The target was a phage Holliday junction resolvase: MKERLILKFELNRKQMINSNDRPHFHQKAKITKFLRQLAAYEGNNVLRDYFGLPYSEDKPCKVKVRIYPPTNRKYDPPNWSPTSKALFDGLTDAKIWTDDNYNVIVSTEFMHGGKSGNKNYRIELEIYEYHEILQRIVDGI

Starting antibody Fv, numbered sequentially along each chain: VH: QVQLVQSGAEVKKPGASVKVSCKAFGYTFTDYFMHWVRQAPGQGLEWVGWIYPEFDTTRYAQKFQGRVTMTRDTSISTAYMELSRLRSDDTAVYYCARESDDPFFFLDSWGQGTMVTVSS VL: DIQMTQSPSSVSASVGDRVTIACQASQYIRDYLNWYQQRPGKAPQLLIYAASNLHSGVPSRFSGSGSGTDFTLTINSLQPEDFATYYCQQSLFMPMTFGGGTKLEIK

Predicted complex (target, then binder):
């Protein structure tokens, strides 16, 4: 049984939405629909070997969003939140969690992961159970 | 009305390649996943893979990985499936099928099928 | 891959009969179960999606039920045009997988 769920998405720039983008309404909707459907597919497949209950208010989680760009140009990892939001909606469809509100997803951390190693972006979602006592041990409180 | 029209039957020798086409009518081709499913004579249905035409994104069943390539031409609303290094057990009817835009992923429209016969 | 087991593999029945076809998934697939009808020499056609929803234009004598791993397709008043092979298909996990089919023959 896996302790953490890890989902990997290889995406070209056309398949992504940055907070700084000014896309036409229909193009944004198209990208959002695609990302949601793709994340539902990948979420369903990762659950094949996962025997745990969905994350919920009684089993809350944290998410790390690691961004692997194709280049070394500077960027702000949180500006990819519109892309991760669409992916999260797909994971809700896949029943990875009961809902994506703050009672279920305690925190979301955006970070640079390194280079993708090719011309595409890679986005890795790492999902793991939140344990208040364990978190205090890790934090040294 | 949604309609998928496929290319005609093919007879191939082992080791050859085949490319089957599927032309879409009656909907926005780039807005839907397109699947390929095959059926060997007297057998059931086997999923080969999908393409999302807008972004040219593909996924293939593991047994076809390395032998199948799915492409499209959005200017003529046509999807293609190419299968290489053909074997006699690749003899089948090959269908294209459109996935609904519903989160249950059902295949709501099918092409008429393309018979591919591989014989020595 | 998810194994989909259909039973029976074939069935003979008379016009007007009630016929039930079973489909079992090798693991939990919620209600991501679709049913297709394939008449001889034709492409499959969608009958039922998400276990119990009738596709547009499908006669009301067809119905689907079940969730989890055990599903059924029911034809309540068999008609001569229902001679076909019926396939279940799970769409929760990739690759999508189909049952082996149930051939329905009219006596």
């Amino acid at each position: 049984m896996k302790e953490r769920l890890i989902l990997k998405f290889e995406l070209n720039r056309k398949q992504m939405i940055n907070s700084n983008d000014r896309p036409h309404f229909h193009q944004k909707a198209k990208i959002t629909k695609f990302l949601r459907q793709l994340a539902a597919y990948e979420g369903n497949n990762v659950l094949r070997d996962y025997f745990g209950l969905p994350y919920s208010e009684d089993k809350p989680c944290k998410v790390k969003v690691r961004i692997y760009p194709p280049t070394n140009r500077k960027y702000d990892p949180p500006n990819w939140s519109p892309t991760s939001k669409a992916l999260f909606d797909g994971l809700t469809d896949a029943k990875i969690w009961t809902d994506d509100n703050y009672n279920v997803i305690v925190s979301t951390e955006f970070m640079h992961g390194g280079k993708s190693g090719n011309k595409n972006y890679r986005i890795e979602l790492e999902i793991y159970e939140y344990h208040e006592i364990l978190q205090r041990i890790v934090d040294g409180i | 009305q949604v309609q998928l029209v496929q290319s005609g039957a093919e007879v191939k020798k082992p080791g050859a390649s085949v490319k089957v086409s599927c032309k879409a009518f009656g909907y926005t081709f780039t807005d839907y996943f397109m699947h390929w499913v095959r059926q060997a004579p007297g057998q059931g249905l086997e999923w080969v893979g999908w393409i999302y035409p807008e972004f040219d994104t593909t996924r293939y069943a593991q047994k076809f990985q390395g032998r199948v390539t799915m492409t499209r031409d959005t200017s003529i609303s046509t999807a293609y499936m190419e299968l290489s290094r053909l074997r006699s057990d690749d003899t089948a009817v090959y269908y294209c099928a459109r996935e609904s835009d519903d989160p249950f992923f059902f295949l709501d429209s099918w092409g008429q099928g393309t018979m591919v016969t591989v014989s020595s | 891959d998810i194994q989909m087991t259909q039973s029976p593999s074939s069935v003979s029945a008379s016009v007007g009969d009630r016929v039930t076809i079973a489909c079992q998934a090798s693991q939990y697939i919620r209600d991501y179960l679709n049913w297709y009808q394939q008449r001889p020499g034709k492409a499959p056609q969608l009958l039922i999606y998400a276990a119990s929803n009738l596709h547009s234009g499908v006669p009301s004598r067809f119905s689907g039920s079940g969730s989890g791993t055990d599903f059924t397709l029911t034809i309540n008043s068999l008609q001569p045009e229902d001679f076909a092979t019926y396939y279940c298909q799970q769409s929760l996990f990739m690759p999508m997988t189909f049952g082996g089919g149930t051939k329905l023959e009219i006596k």

All structures and outcomes here reflect how a structure prediction model saw the interface, and none was measured in a laboratory.

The first variant carried heavy Phe55Glu in CDR-H2, where the phenylalanine lay against target Gln15, Ile31 and Phe34. It was predicted to bind worse than the starting design, which remained the reference. The model could not place it reliably on the target. A charged carboxylate was probably a poor substitute for an aromatic ring on this largely nonpolar patch.

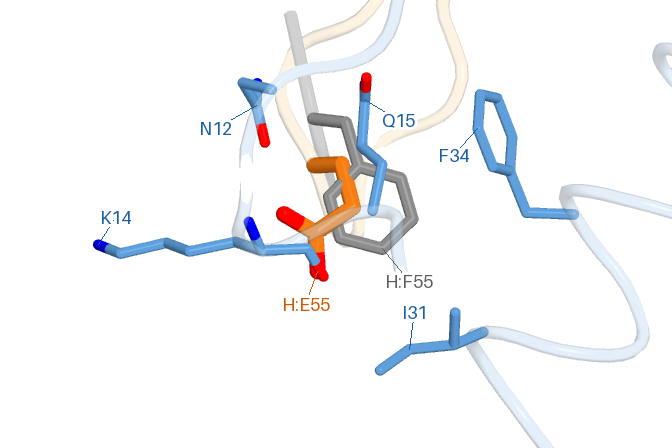
Heavy Phe55Glu is shown with the old side chain in gray, the new one in orange, and target Asn12, Lys14, Gln15, Ile31 and Phe34 in blue. The close-ups each come from a single predicted structure, whose polar contacts are dashed; the text follows the consensus of the predictions, so the two can differ.

Heavy Glu99Tyr/light Phe93Tyr altered both CDR3 loops. The glutamate had hydrogen-bonded to target Gln37 and Tyr41 and packed against the latter, while the phenylalanine rested on target Asn44, Leu47 and Arg48. The predicted effect was negative, and the binding geometry was uncertain. Lost hydrogen bonds or crowding by either tyrosine could have been responsible.

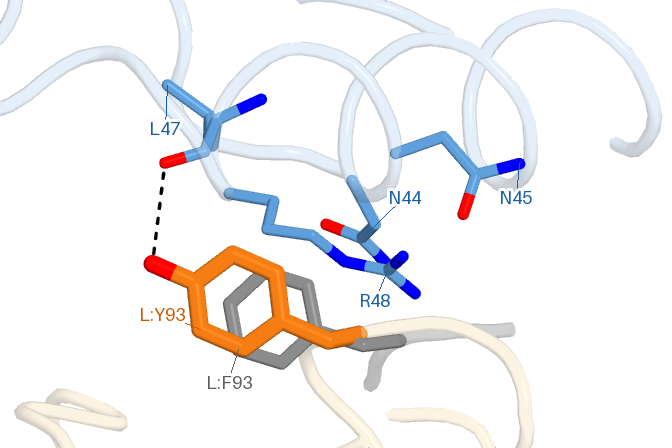
Light Phe93Tyr is shown beside target Asn44, Asn45, Leu47 and Arg48.

Heavy Phe105Leu replaced a CDR-H3 ring that contacted target Ala40 and Tyr41. This variant scored about level with the reference and was not retained. Leucine kept the Tyr41 contact but not the one with Ala40, and light Phe93 lost its packing against target Leu47. A smaller hydrophobic side chain apparently sufficed here.

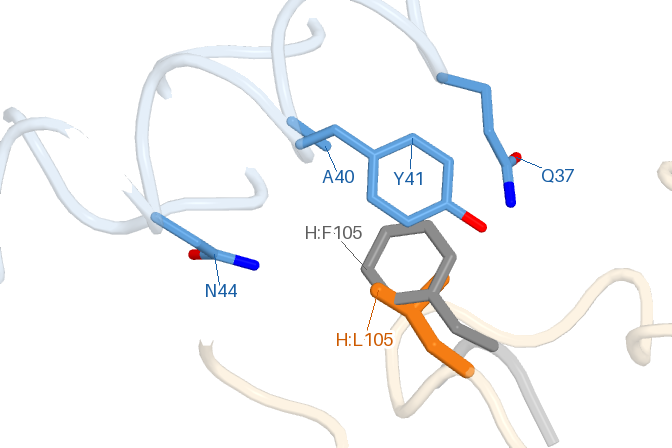
Heavy Phe105Leu appears with target Gln37, Ala40, Tyr41 and Asn44.

Heavy Ser100Asp/Phe105Tyr changed the same ring together with a CDR-H3 serine that only grazed target Gln37. By the model, the variant was less likely to bind. No dependable complex emerged. The tyrosine hydroxyl may have been hard to accommodate near target Ala40 and Tyr41, although its effect could not be separated from that of the added charge.

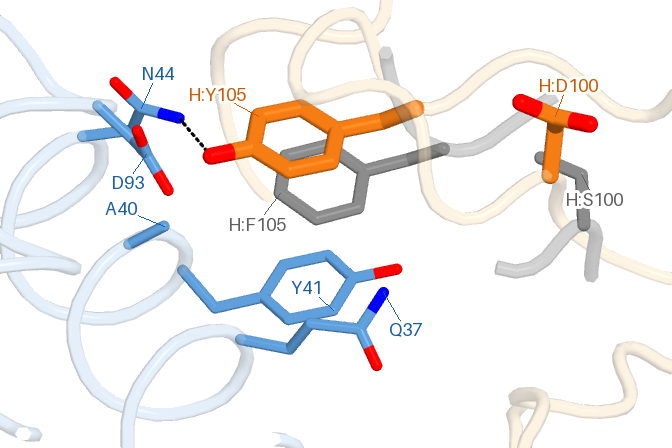
Heavy Ser100Asp/Phe105Tyr is drawn with target Gln37, Ala40, Tyr41, Asn44 and Asp93.

Light Phe93His exchanged the CDR-L3 ring lying across target Asn44, Leu47 and Arg48 for an imidazole. It was inferior by the score, and its contacts could not be assigned with confidence. Being smaller and more polar, histidine probably covered this stretch of target helix less well.

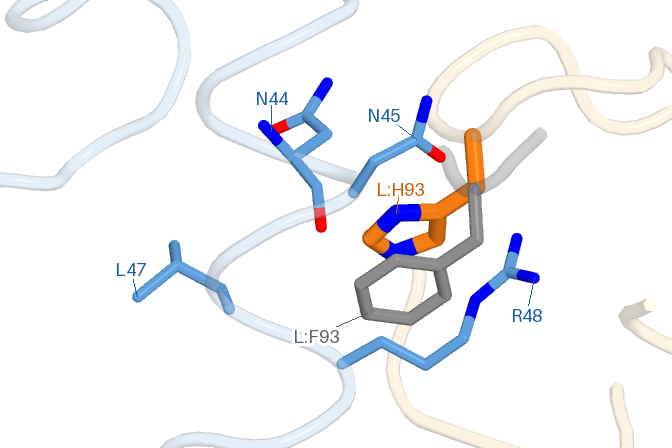
Light Phe93His is shown with target Asn44, Asn45, Leu47 and Arg48.

Light Leu92Asn/Phe93His combined that histidine with a change to the adjacent leucine, which packed against target Asn44 and hydrogen-bonded to it through the backbone. The pair was predicted to bind worse than the reference. The model again gave no trustworthy arrangement. Asparagine evidently did not rescue the histidine, but its own effect was unresolved.

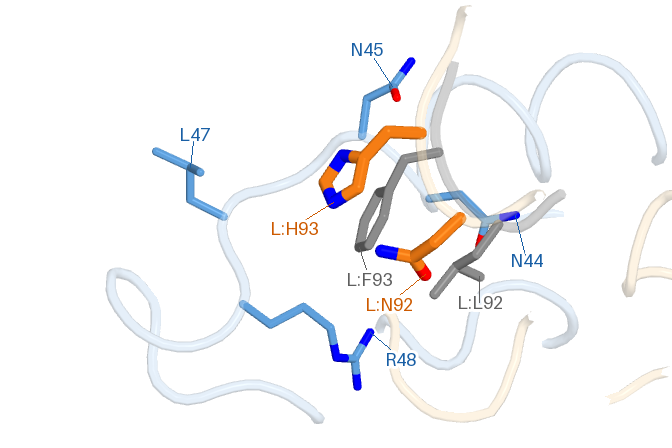
Light Leu92Asn/Phe93His appears beside target Asn44, Asn45, Leu47 and Arg48.

Heavy Glu54Asp shortened a CDR-H2 side chain that lay along target Lys30 and formed a salt bridge with it. The substitution had a negative predicted effect and left the placement of the antibody in doubt. Because the charge was conserved, reach was the likely issue: with one methylene fewer, aspartate may have been unable to both pair with and pack against the lysine.

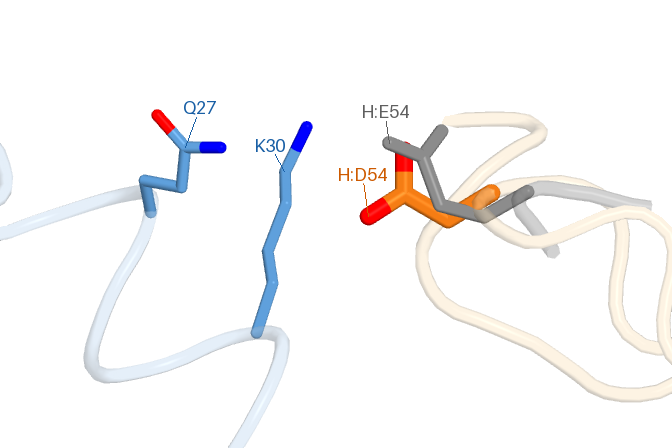
Heavy Glu54Asp is drawn with target Gln27 and Lys30.

Light Phe93Tyr was then tested alone, adding a hydroxyl to the ring that touched target Asn44, Leu47 and Arg48. The model rated it less likely to bind and did not settle on a clear complex. Together with the histidine result, this suggested that the site disfavored polar groups on the ring. It also meant that the earlier double variant could not establish the effect of heavy Glu99Tyr.

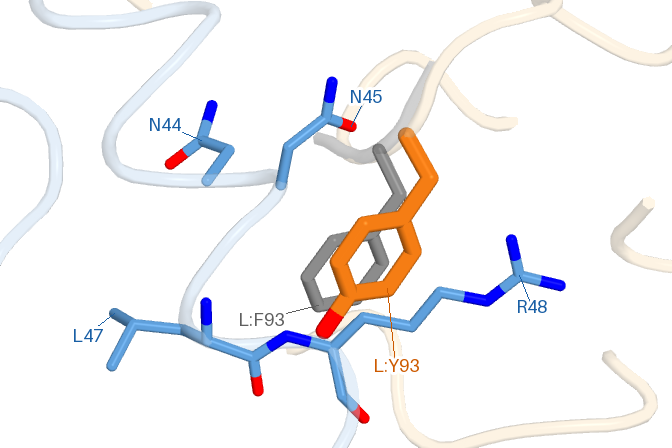
Light Phe93Tyr appears with target Asn44, Asn45, Leu47 and Arg48.

In CDR-L1, light Arg30Asn replaced an arginine that hydrogen-bonded to the backbone of target Ala94 and leaned on Lys95. By the score, the variant was inferior to the reference, still the starting design. Its modelled structure was too uncertain to interpret. The short, neutral asparagine may have failed to span the distance to the target backbone.

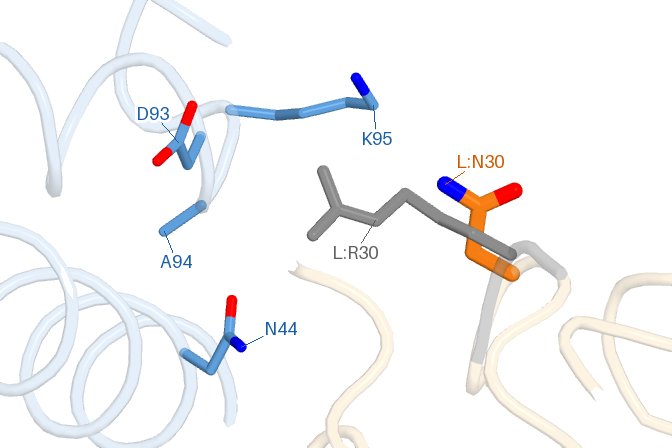
Light Arg30Asn is shown near target Asn44, Asp93, Ala94 and Lys95.

Heavy Ser100Asp/Phe104Tyr involved two CDR-H3 residues: the serine brushed target Gln37, and the phenylalanine had no persistent target contact. This variant was predicted to bind better and became the reference. The aspartate still only brushed Gln37, the tyrosine found no stable partner, and light Phe93 lost its packing against target Leu47, so the contacts did not explain the gain. Neither substitution could be credited alone, although the result cast suspicion on heavy Phe105Tyr in the earlier pairing with Ser100Asp.

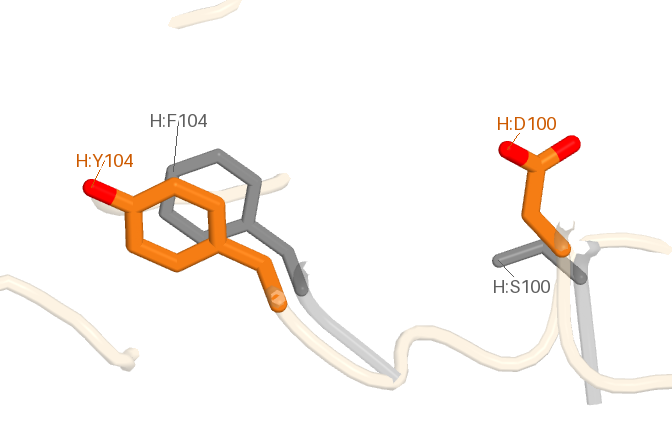
Heavy Ser100Asp/Phe104Tyr is shown with no target residue near enough to be drawn.

On this background, light Leu92Gln placed an amide where leucine had packed against target Asn44. The predicted effect was large and positive, and the variant became the reference. Glutamine preserved that packing, while the surrounding contacts shifted. Light Tyr32 gained a hydrogen bond to target Asn44 and lost one to the backbone of Asp93, heavy Tyr104 gained one to target Lys95, and light Arg30 stopped packing against that lysine. Heavy Glu99 gained packing against target Tyr41 but lost its hydrogen bond to Gln37. A polar neighbor may have suited Asn44 better than leucine did, allowing nearby loops to settle differently.

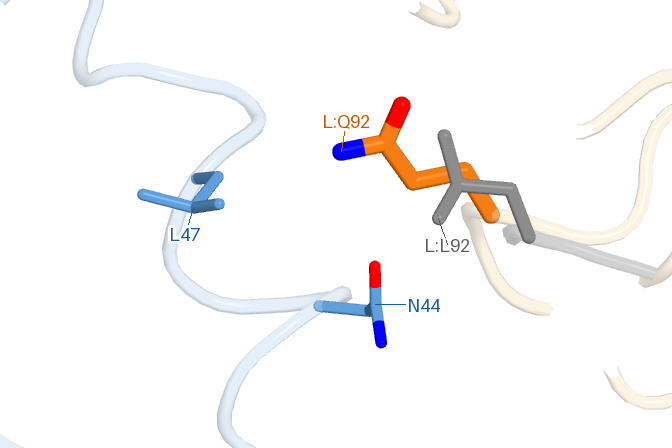
Light Leu92Gln is drawn beside target Asn44 and Leu47.

Light Met94Tyr changed a CDR-L3 residue that packed against target Tyr41 and Asn45 and made backbone hydrogen bonds to Asn45 and Arg48. The variant was superior by the score and was carried forward as the reference. Tyrosine retained all of these interactions. In addition, heavy Phe33 now touched target Phe34, heavy Trp50 touched target Leu38, and heavy Glu99 recovered its hydrogen bond to target Gln37. The rigid ring plausibly supported Tyr41 better than flexible methionine had, helping to seat the heavy chain along the helix.

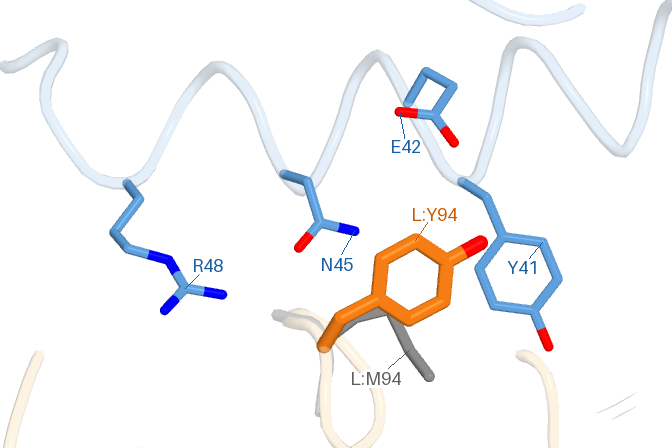
Light Met94Tyr appears with target Tyr41, Glu42, Asn45 and Arg48.

Light Gln92Lys introduced a positive charge in place of the glutamine, which in the current reference both packed against and hydrogen-bonded to target Asn44. Binding was predicted to be worse, so glutamine was kept. Lysine made both local interactions, and packing appeared between heavy Phe55 and target Lys14 and between light Arg30 and target Lys95. However, light Arg30 lost its hydrogen bonds to target Asn44 and the Ala94 backbone, and heavy Tyr104 lost its bond to target Lys95. Another positive charge in this already basic neighborhood may have disturbed the polar network.

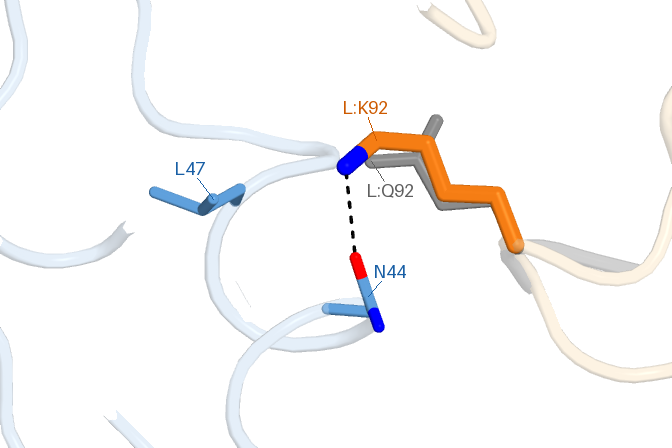
Light Gln92Lys is shown with target Asn44 and Leu47.

Heavy Tyr104Arg replaced the tyrosine that hydrogen-bonded to target Lys95. The predicted effect was roughly neutral, and the reference was unchanged. Arginine made no consistent contact with the target, which suggested that this hydrogen bond contributed little by itself.

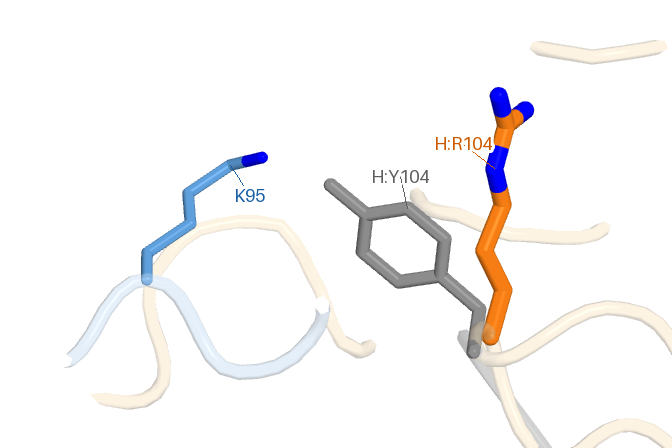
Heavy Tyr104Arg is drawn near target Lys95.

The best design combined heavy Ser100Asp/Phe104Tyr with light Leu92Gln/Met94Tyr. Its interface was modelled with confidence, and it was predicted to bind far better than the starting design.

Its sequence was: VH: QVQLVQSGAEVKKPGASVKVSCKAFGYTFTDYFMHWVRQAPGQGLEWVGWIYPEFDTTRYAQKFQGRVTMTRDTSISTAYMELSRLRSDDTAVYYCAREDDDPYFFLDSWGQGTMVTVSS VL: DIQMTQSPSSVSASVGDRVTIACQASQYIRDYLNWYQQRPGKAPQLLIYAASNLHSGVPSRFSGSGSGTDFTLTINSLQPEDFATYYCQQSQFYPMTFGGGTKLEIK

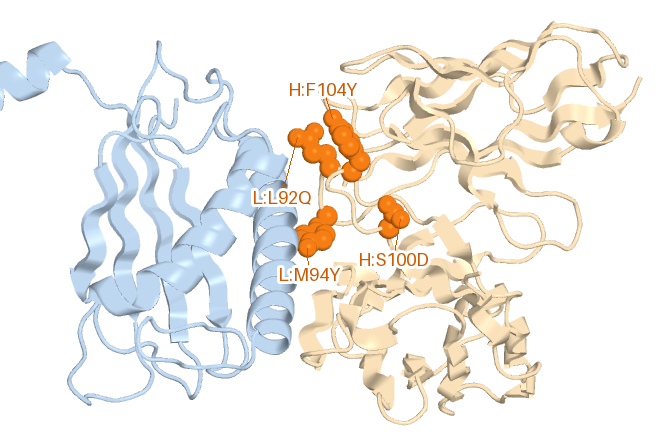
The whole final complex is shown with the target in pale blue, the antibody in pale orange, and the side chains that differ from the start as orange spheres.

Overall, the predictions favored hydrophobic, mostly aromatic cover along the helical face of the target. Heavy Phe33, Trp50, Tyr52 and Phe55 together covered target Phe34, Leu38 and Tyr41, although only Phe55 among them was varied. Against target Tyr41, heavy position 105 accepted phenylalanine or leucine, and light position 94 did better with tyrosine than with methionine. Light position 93, beside target Asn44 and Arg48, did best with phenylalanine.

Around this core, the model preferred polar side chains with enough reach: glutamate at heavy 54 for target Lys30, arginine at light 30 for the target Ala94 backbone, and neutral glutamine at light 92 for target Asn44. Heavy Asp100 with Tyr104 was favored as a pair, though arginine served about equally at 104. The predictions argued against shortening heavy Glu54 or light Arg30, placing an acid at heavy 55, making the light 93 ring more polar, or adding a positive charge at light 92.